The target is 4-carboxymuconolactone decarboxylase from Pseudomonadota.

Target sequence: MKSGNELTEYGRTIMEKLEPGLADAVSARLGELDADLPRLITDYAFGAVVGRPGIDLKTREMLTVASLITLGHAQPQLELHMRCAMNVGVTKEELLEIVIQMAIYAGVPACMNAITAYRAALAQSQARQ

Starting minibinder sequence: MSENRLFSESQADALLEHLEELAKEYGEGEDGIFSSLPRKIKELAKEFGMSVADMVDKIFSVI

All structures and binding effects here come from computation rather than measurement.

Do the binder mutations L6M and I63R hurt binding to the target?

Result: Yes, predicted binding suffers, and the starting design remains the current lead. Binder Ile63 rests against target Ile41 and Phe46 and makes a backbone hydrogen bond to target His81. Arg63 keeps only glancing contacts, perhaps because a charged side chain suits this hydrophobic patch poorly. Binder Met6 settles against target Leu71, but packing on target Met1, Leu33 and Ile41 thins elsewhere.

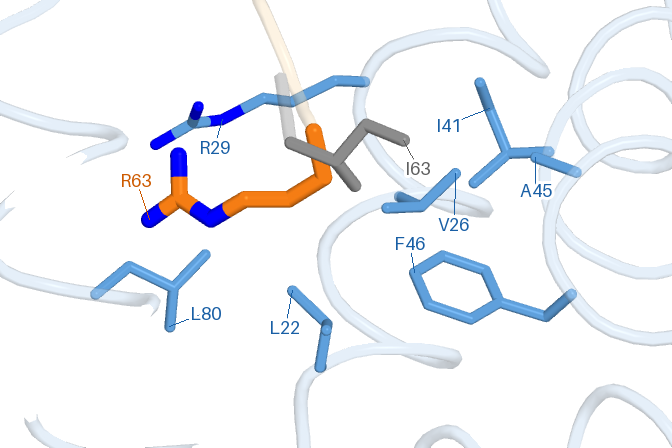
I63R near target Ile41, Phe46 and Leu80, with the old side chain gray, the new one orange and target residues blue. The close-ups each come from a single predicted structure, whose polar contacts are dashed; the text follows the consensus of the predictions, so the two can differ.

Should I expect I33D with I59Y to boost binding?

Result: No, expect a steep decline. In the current lead, binder Ile33 lies against target Asp36 and Arg39, while binder Ile59 nestles among target Leu30, Leu37, Leu40 and Ile41. The mutant cannot be placed reliably on the target. The new aspartate may repel target Asp36, and tyrosine may be too large and polar for the aliphatic cluster.

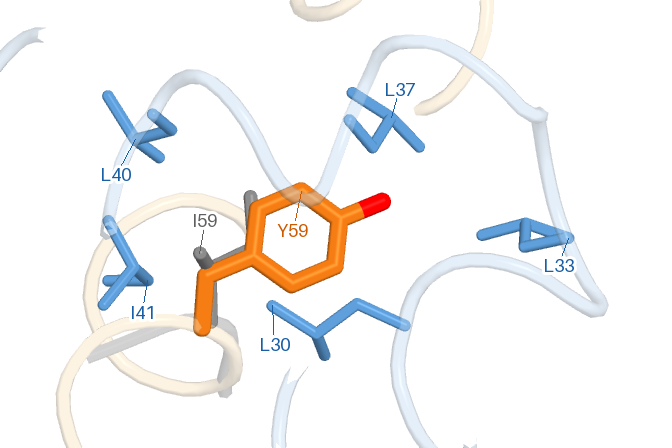
I59Y among target Leu30, Leu33, Leu37, Leu40 and Ile41.

With R5F, F34T and K40A, is binding tightened or loosened?

Result: Greatly loosened, by the look of the prediction, which offers no dependable bound structure. Binder Arg5 only grazes target His73, but the other two positions hold helix 2 against the target. Binder Phe34 meets target Leu7, Asp43 and Tyr44, and binder Lys40 forms salt bridges with target Asp34 and Asp36. Losing both the broad ring and the positive charge plausibly unseats that helix.

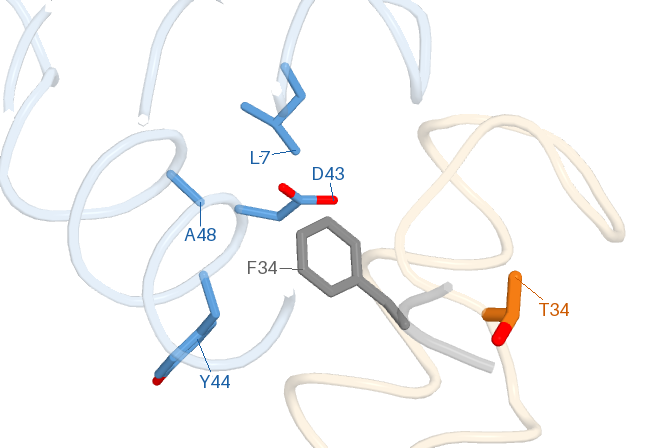
F34T beside target Leu7, Asp43 and Tyr44.

Would you expect R5Q, L37N and V62W to help this binder engage the target?

Result: No, they are predicted to hinder engagement. Binder Leu37 normally touches target Leu37 and Leu40, an oily surface with little to offer asparagine. Binder Val62 fits against target Val26, Arg29 and Leu30, where tryptophan could be crowded. These are inferences, since the mutant's placement is uncertain, as is any role for its Gln5.

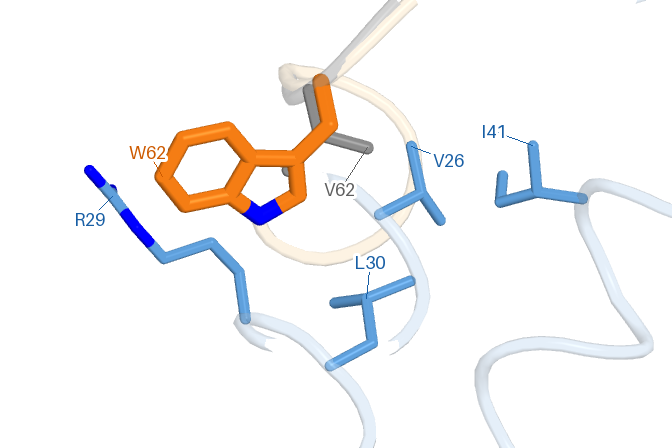
V62W beside target Val26, Arg29 and Leu30.

Do E3K, N4R and S61D make this a better binder?

Result: No, it is predicted to be much the same, so the current lead stays. Binder position 3 has no lasting contact either way. Binder Arg4 still leans on target His73, though without the backbone hydrogen bond that Asn4 makes. Binder Asp61 keeps the hydrogen bond to target Gln77, which uses the backbone and so may depend little on the side chain.

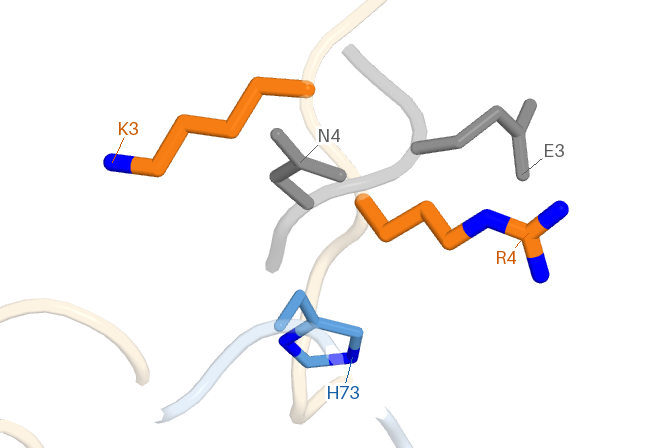
N4R and E3K with target His73.

What verdict would you give L6I, S35A and E43S for binding the target?

Result: Neutral; computed binding is flat, and the mutations are not kept. Binder Leu6 skims target Leu71, His73, Ala74 and Gln77, while Ile6 sits more firmly on Leu71 without evident benefit. Binder positions 35 and 43 have no steady partner on the target before or after, which may explain why they tolerate change.

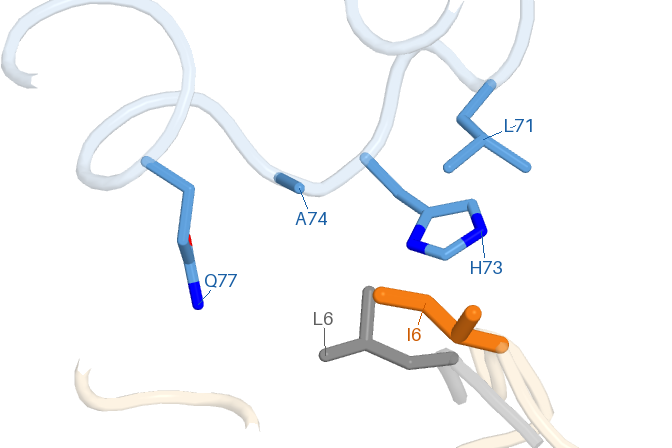
L6I near target Leu71, His73, Ala74 and Gln77.

Before L19R and K40I go on an order sheet, do they hurt binding?

Result: Yes, predicted binding suffers badly, and no credible complex emerges. Binder Leu19, in helix 1, presses on target Leu40 and Tyr44, while binder Lys40 pairs with target Asp34 and Asp36. The mutant puts a charge at a hydrophobic site and a hydrocarbon at an acidic one. Either mismatch could be responsible.

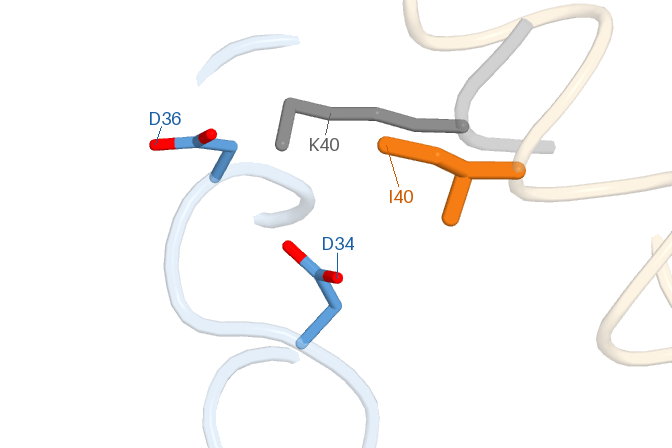
K40I opposite target Asp34 and Asp36.

Should I expect a boost from E25K with I41M?

Result: No, expect essentially no change, and neither is carried forward. Binder Ile41 brushes target Leu37 and Leu40, and Met41 makes fuller contact with the latter. Binder Glu25 lightly touches target Met1, whereas Lys25 brings a positive charge near target Arg52. A small packing gain and a repulsion might cancel, or both may matter little.

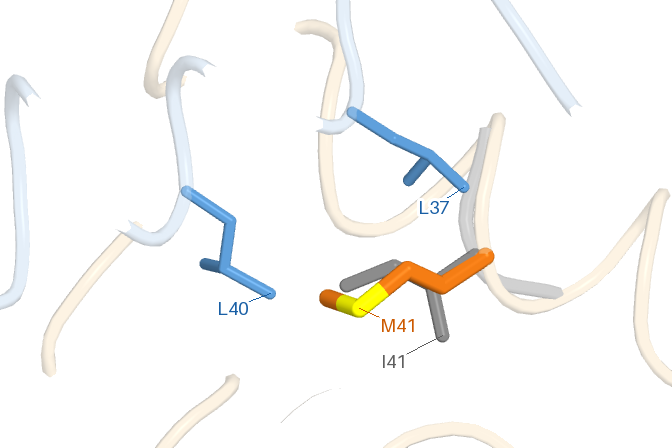
I41M beside target Leu37 and Leu40.

With L15Y and H18W, does the hold on the target tighten or loosen?

Result: It loosens sharply in the prediction. Binder Leu15 and His18 both lie against target Tyr44, and the histidine also hydrogen bonds to it. The mutant has no trustworthy bound arrangement to inspect, but larger aromatic side chains could crowd that tyrosine and disrupt the geometry of the bond.

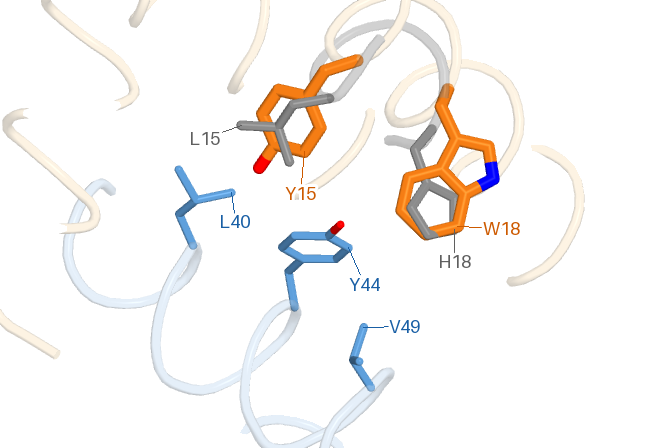
H18W and L15Y with target Leu40, Tyr44 and Val49.

Would you expect E3D, H18F and L37Q to aid engagement?

Result: No, they are expected to hinder it severely, leaving the binder's position unresolved. Phenylalanine cannot reproduce the hydrogen bond from binder His18 to target Tyr44, and binder Gln37 would bring a polar amide to target Leu37 and Leu40. Binder Glu3 has no stable contact, making its replacement the least likely cause.

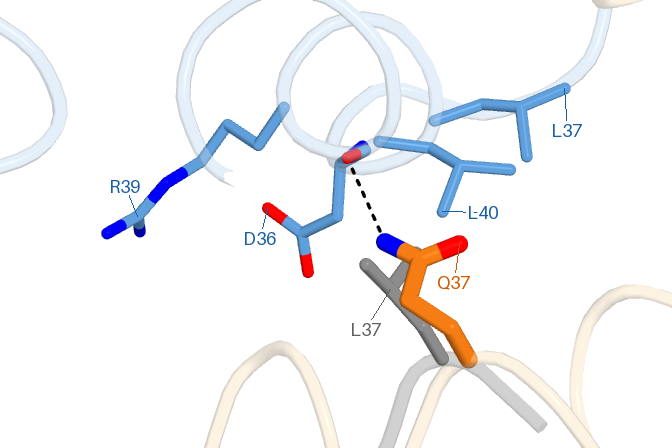
L37Q near target Asp36, Leu37, Arg39 and Leu40.

Does R5L together with I41F make a better binder?

Result: No, a worse one, as modelled. Binder Phe41 turns light contact with target Leu37 and Leu40 into firm packing. However, binder position 5 loses its faint touch on target His73, binder Asn4 loses its backbone hydrogen bond to that histidine, and binder Lys58 no longer rests on target Leu33. The added packing apparently fails to offset these losses.

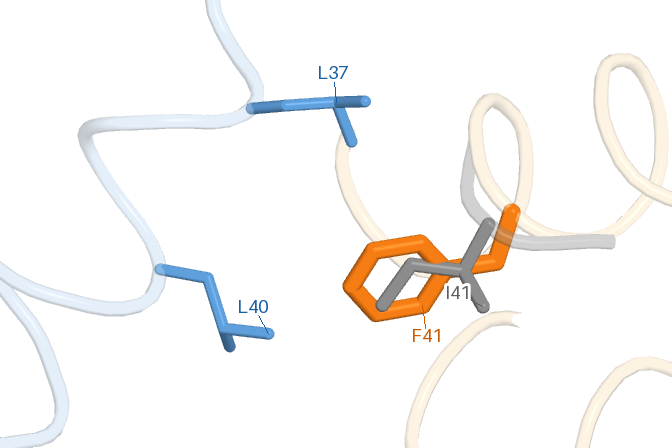
I41F beside target Leu37 and Leu40.

What verdict would you give F48E with K58M?

Result: Favourable; predicted binding goes up, and this mutant becomes the current lead. Binder Phe48 in helix 2 and Lys58 in helix 3 both sit against target Leu33. Afterwards, binder Glu48 only grazes that leucine, and binder Met58 lightly touches target Leu30 and Leu33. These thinner contacts do not explain the gain, and neither mutation can be credited alone.

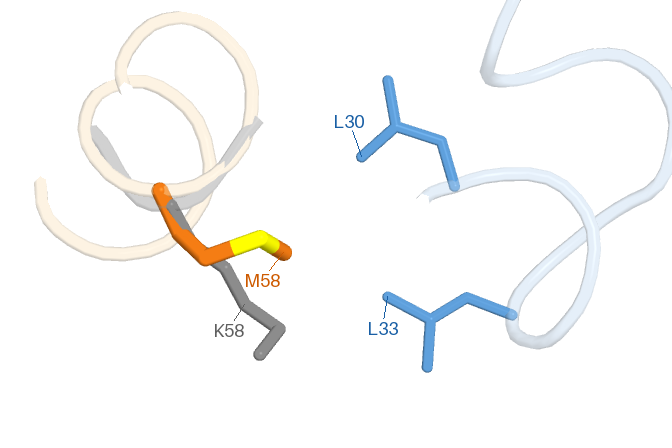
K58M near target Leu30 and Leu33.

Before I order I33H with I41M, tell me: do they hurt binding?

Result: Yes, computed binding suffers. Where binder Ile33 simply lies on target Asp36 and Arg39, His33 hydrogen bonds to target Thr8, Arg39 and the Gly4 backbone, and touches target Asp43. Binder Met41 again meets target Leu40. The contacts alone do not account for the decline, although burying polar groups can cost more than their hydrogen bonds return.

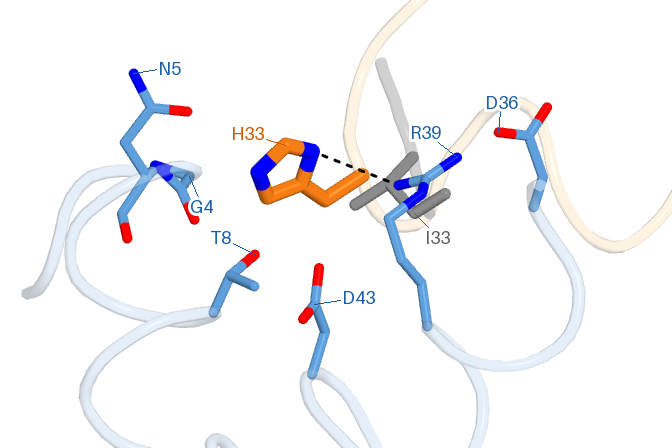
I33H among target Gly4, Thr8, Asp36, Arg39 and Asp43.

Should I expect F34L and K40Q to strengthen binding?

Result: No, expect a decline. Binder Phe34 spans target Leu7, Asp43 and Tyr44, whereas the smaller Leu34 only just reaches Leu7. Binder Gln40 hydrogen bonds to target Asp36 but cannot replace the lysine's salt bridges to target Asp34 and Asp36. Keeping one site hydrophobic and the other polar seems insufficient when size and charge are lost.

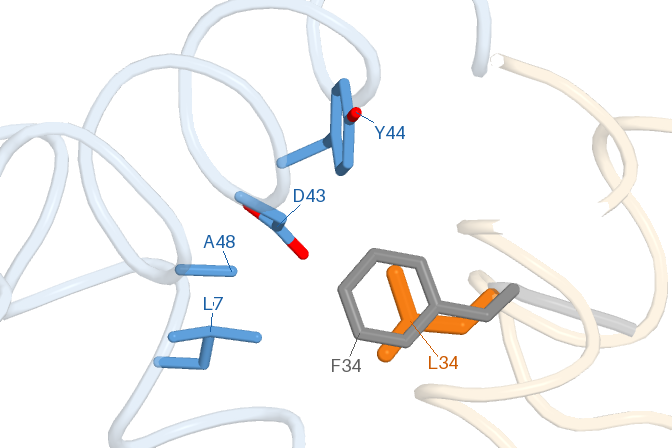
F34L beside target Leu7, Asp43 and Tyr44.

With E3K, E28D and S36I, is binding tightened or loosened?

Result: Tightened, according to the prediction, and all three join F48E and K58M in the current lead. Binder loop positions 3 and 28 still make no steady contact. Unlike Ser36, binder Ile36 brushes target Asp36. Nearby, binder Lys40 shifts its packing from target Asp36 to Asp34, and binder Ile41 closes onto target Leu40. Helix 2 may be seated better, though the responsible mutation is unclear.

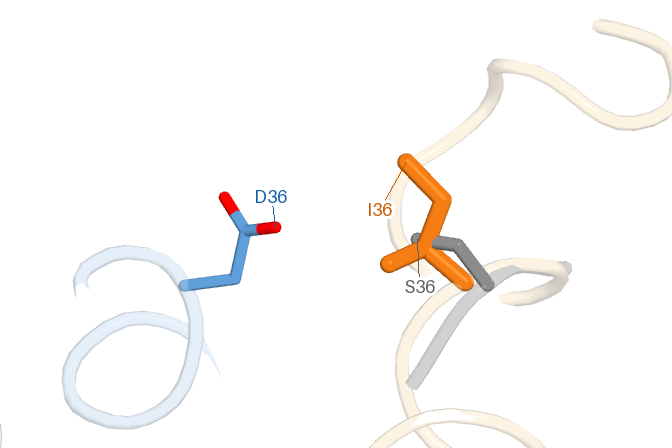
S36I next to target Asp36.

Would you expect L15K, L37F and E48D to help the binder engage?

Result: No, they are predicted to hinder it. Binder Lys15 keeps only a trace of the leucine's contact with target Tyr44. Binder Glu48 rests on target Leu33 in the current lead, but the shorter Asp48 scarcely reaches it. Binder Phe37 spreads from target Leu40 onto target Asp36, Leu37 and Arg39, yet binder Ile59 loses its packing on target Ile41. The losses appear to outweigh the wider footprint.

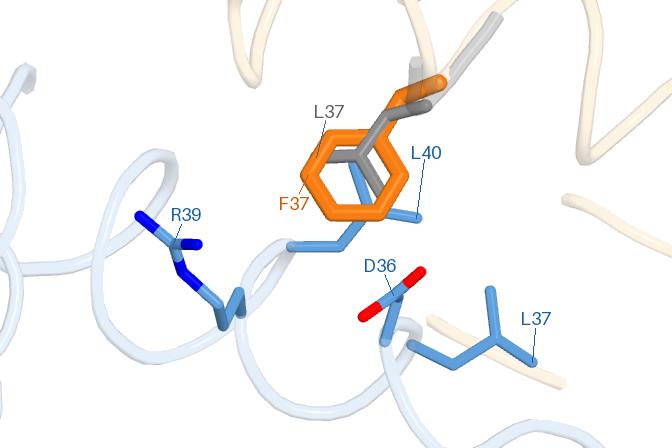
L37F among target Asp36, Leu37, Arg39 and Leu40.

Do L6F and M55F make this a better binder?

Result: Yes, in the prediction they do, and both enter the current lead. Where binder Leu6 only skims the surface, Phe6 lies firmly against target Leu68, Leu71, Ala74 and Gln77. In helix 3, binder Met55 touches target Leu33, whereas Phe55 meets target Leu37. The rings probably cover these largely hydrophobic surfaces more fully, though their contributions cannot be separated.

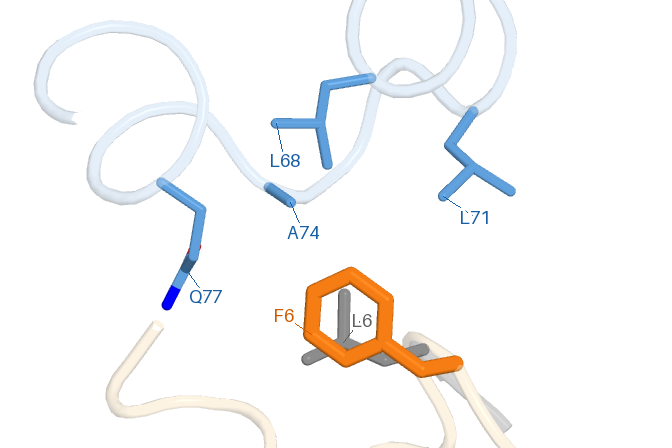
L6F with target Leu68, Leu71, Ala74 and Gln77.

What is your verdict on H18V, K40H and F60W?

Result: Strongly unfavourable; predicted binding falls a long way, with no reliable complex. Valine cannot make binder His18's hydrogen bond to target Tyr44. Histidine, short and mostly uncharged, is unlikely to replace binder Lys40 at target Asp34 and Asp36. Tryptophan may also strain the fit that binder Phe60 has against target Leu40, Ile41 and Tyr44.

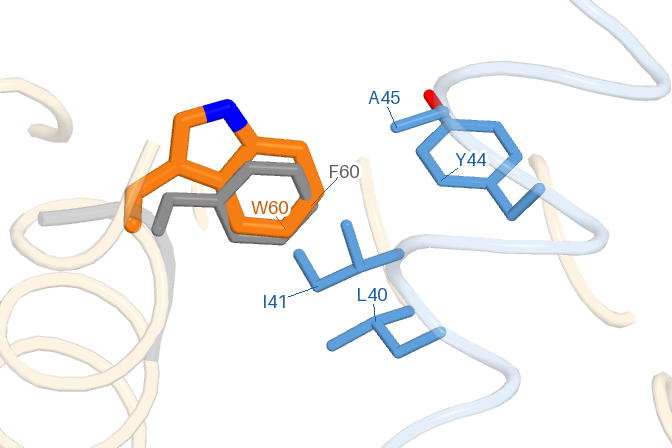
F60W beside target Leu40, Ile41, Tyr44 and Ala45.

Would L22M, K40R and F60W hurt binding to the target?

Result: Yes, modelled binding suffers greatly, and the current lead stands. Binder Met22 touches target Tyr44 as Leu22 does, and binder Trp60 retains the phenylalanine's partners. Binder Arg40 keeps the salt bridge to target Asp34 but loses the one to Asp36, along with the packing on both. Binder Glu25 also slips off target Met1. The lost bridge may contribute, but these changes only partly explain so large a drop.

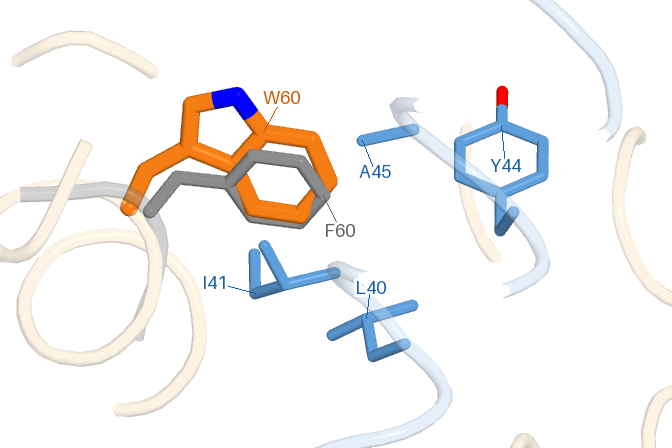
F60W with target Leu40, Ile41 and Tyr44.

The best design overall carries E3K, L6F, E28D, S36I, F48E, M55F and K58M, and is predicted to bind far better than the starting design, with a confidently modelled interface.

Final sequence: MSKNRFFSESQADALLEHLEELAKEYGDGEDGIFSILPRKIKELAKEEGMSVADFVDMIFSVI

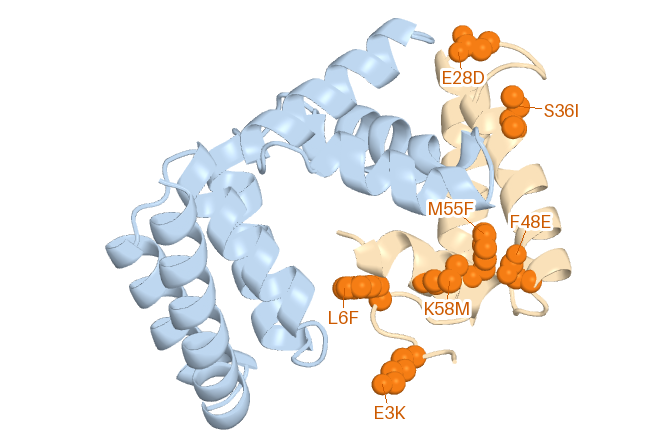
The final complex, with the target pale blue, the binder pale orange and side chains that differ from the start as orange spheres.

The predictions favor a binder that covers the target's hydrophobic helical face with closely fitted side chains. Binder Leu15, Leu19, Leu22, Phe34 and Phe60 surround target Tyr44, with binder His18 adding a hydrogen bond. Binder Leu37, Ile41, Leu44, Phe55 and Ile59 cover the patch formed by target Leu30, Leu37, Leu40 and Ile41. The compact binder residues Val62 and Ile63 extend that coverage to target Val26 and Phe46.

Around this core, the predictions favor lysine at binder position 40, bridging target Asp34 and Asp36. Every mutant replacing it fares worse, even with arginine, although each carries other mutations too. Phenylalanine at binder position 6, reaching target Leu68 and Leu71, is favored in company with binder Phe55. The binder's backbone supplies hydrogen bonds to target His73, Gln77 and His81.

With the same caution about combined mutations, the predictions argue against charged or polar replacements at binder positions 15, 19, 33, 37, 59 and 63, against shrinking binder Phe34 or replacing binder His18, and against tryptophan at binder positions 60 and 62. Extra contacts alone do not ensure better predicted binding: the favored designs keep the hydrophobic core and its neighbouring salt bridges intact while changing the residues around them.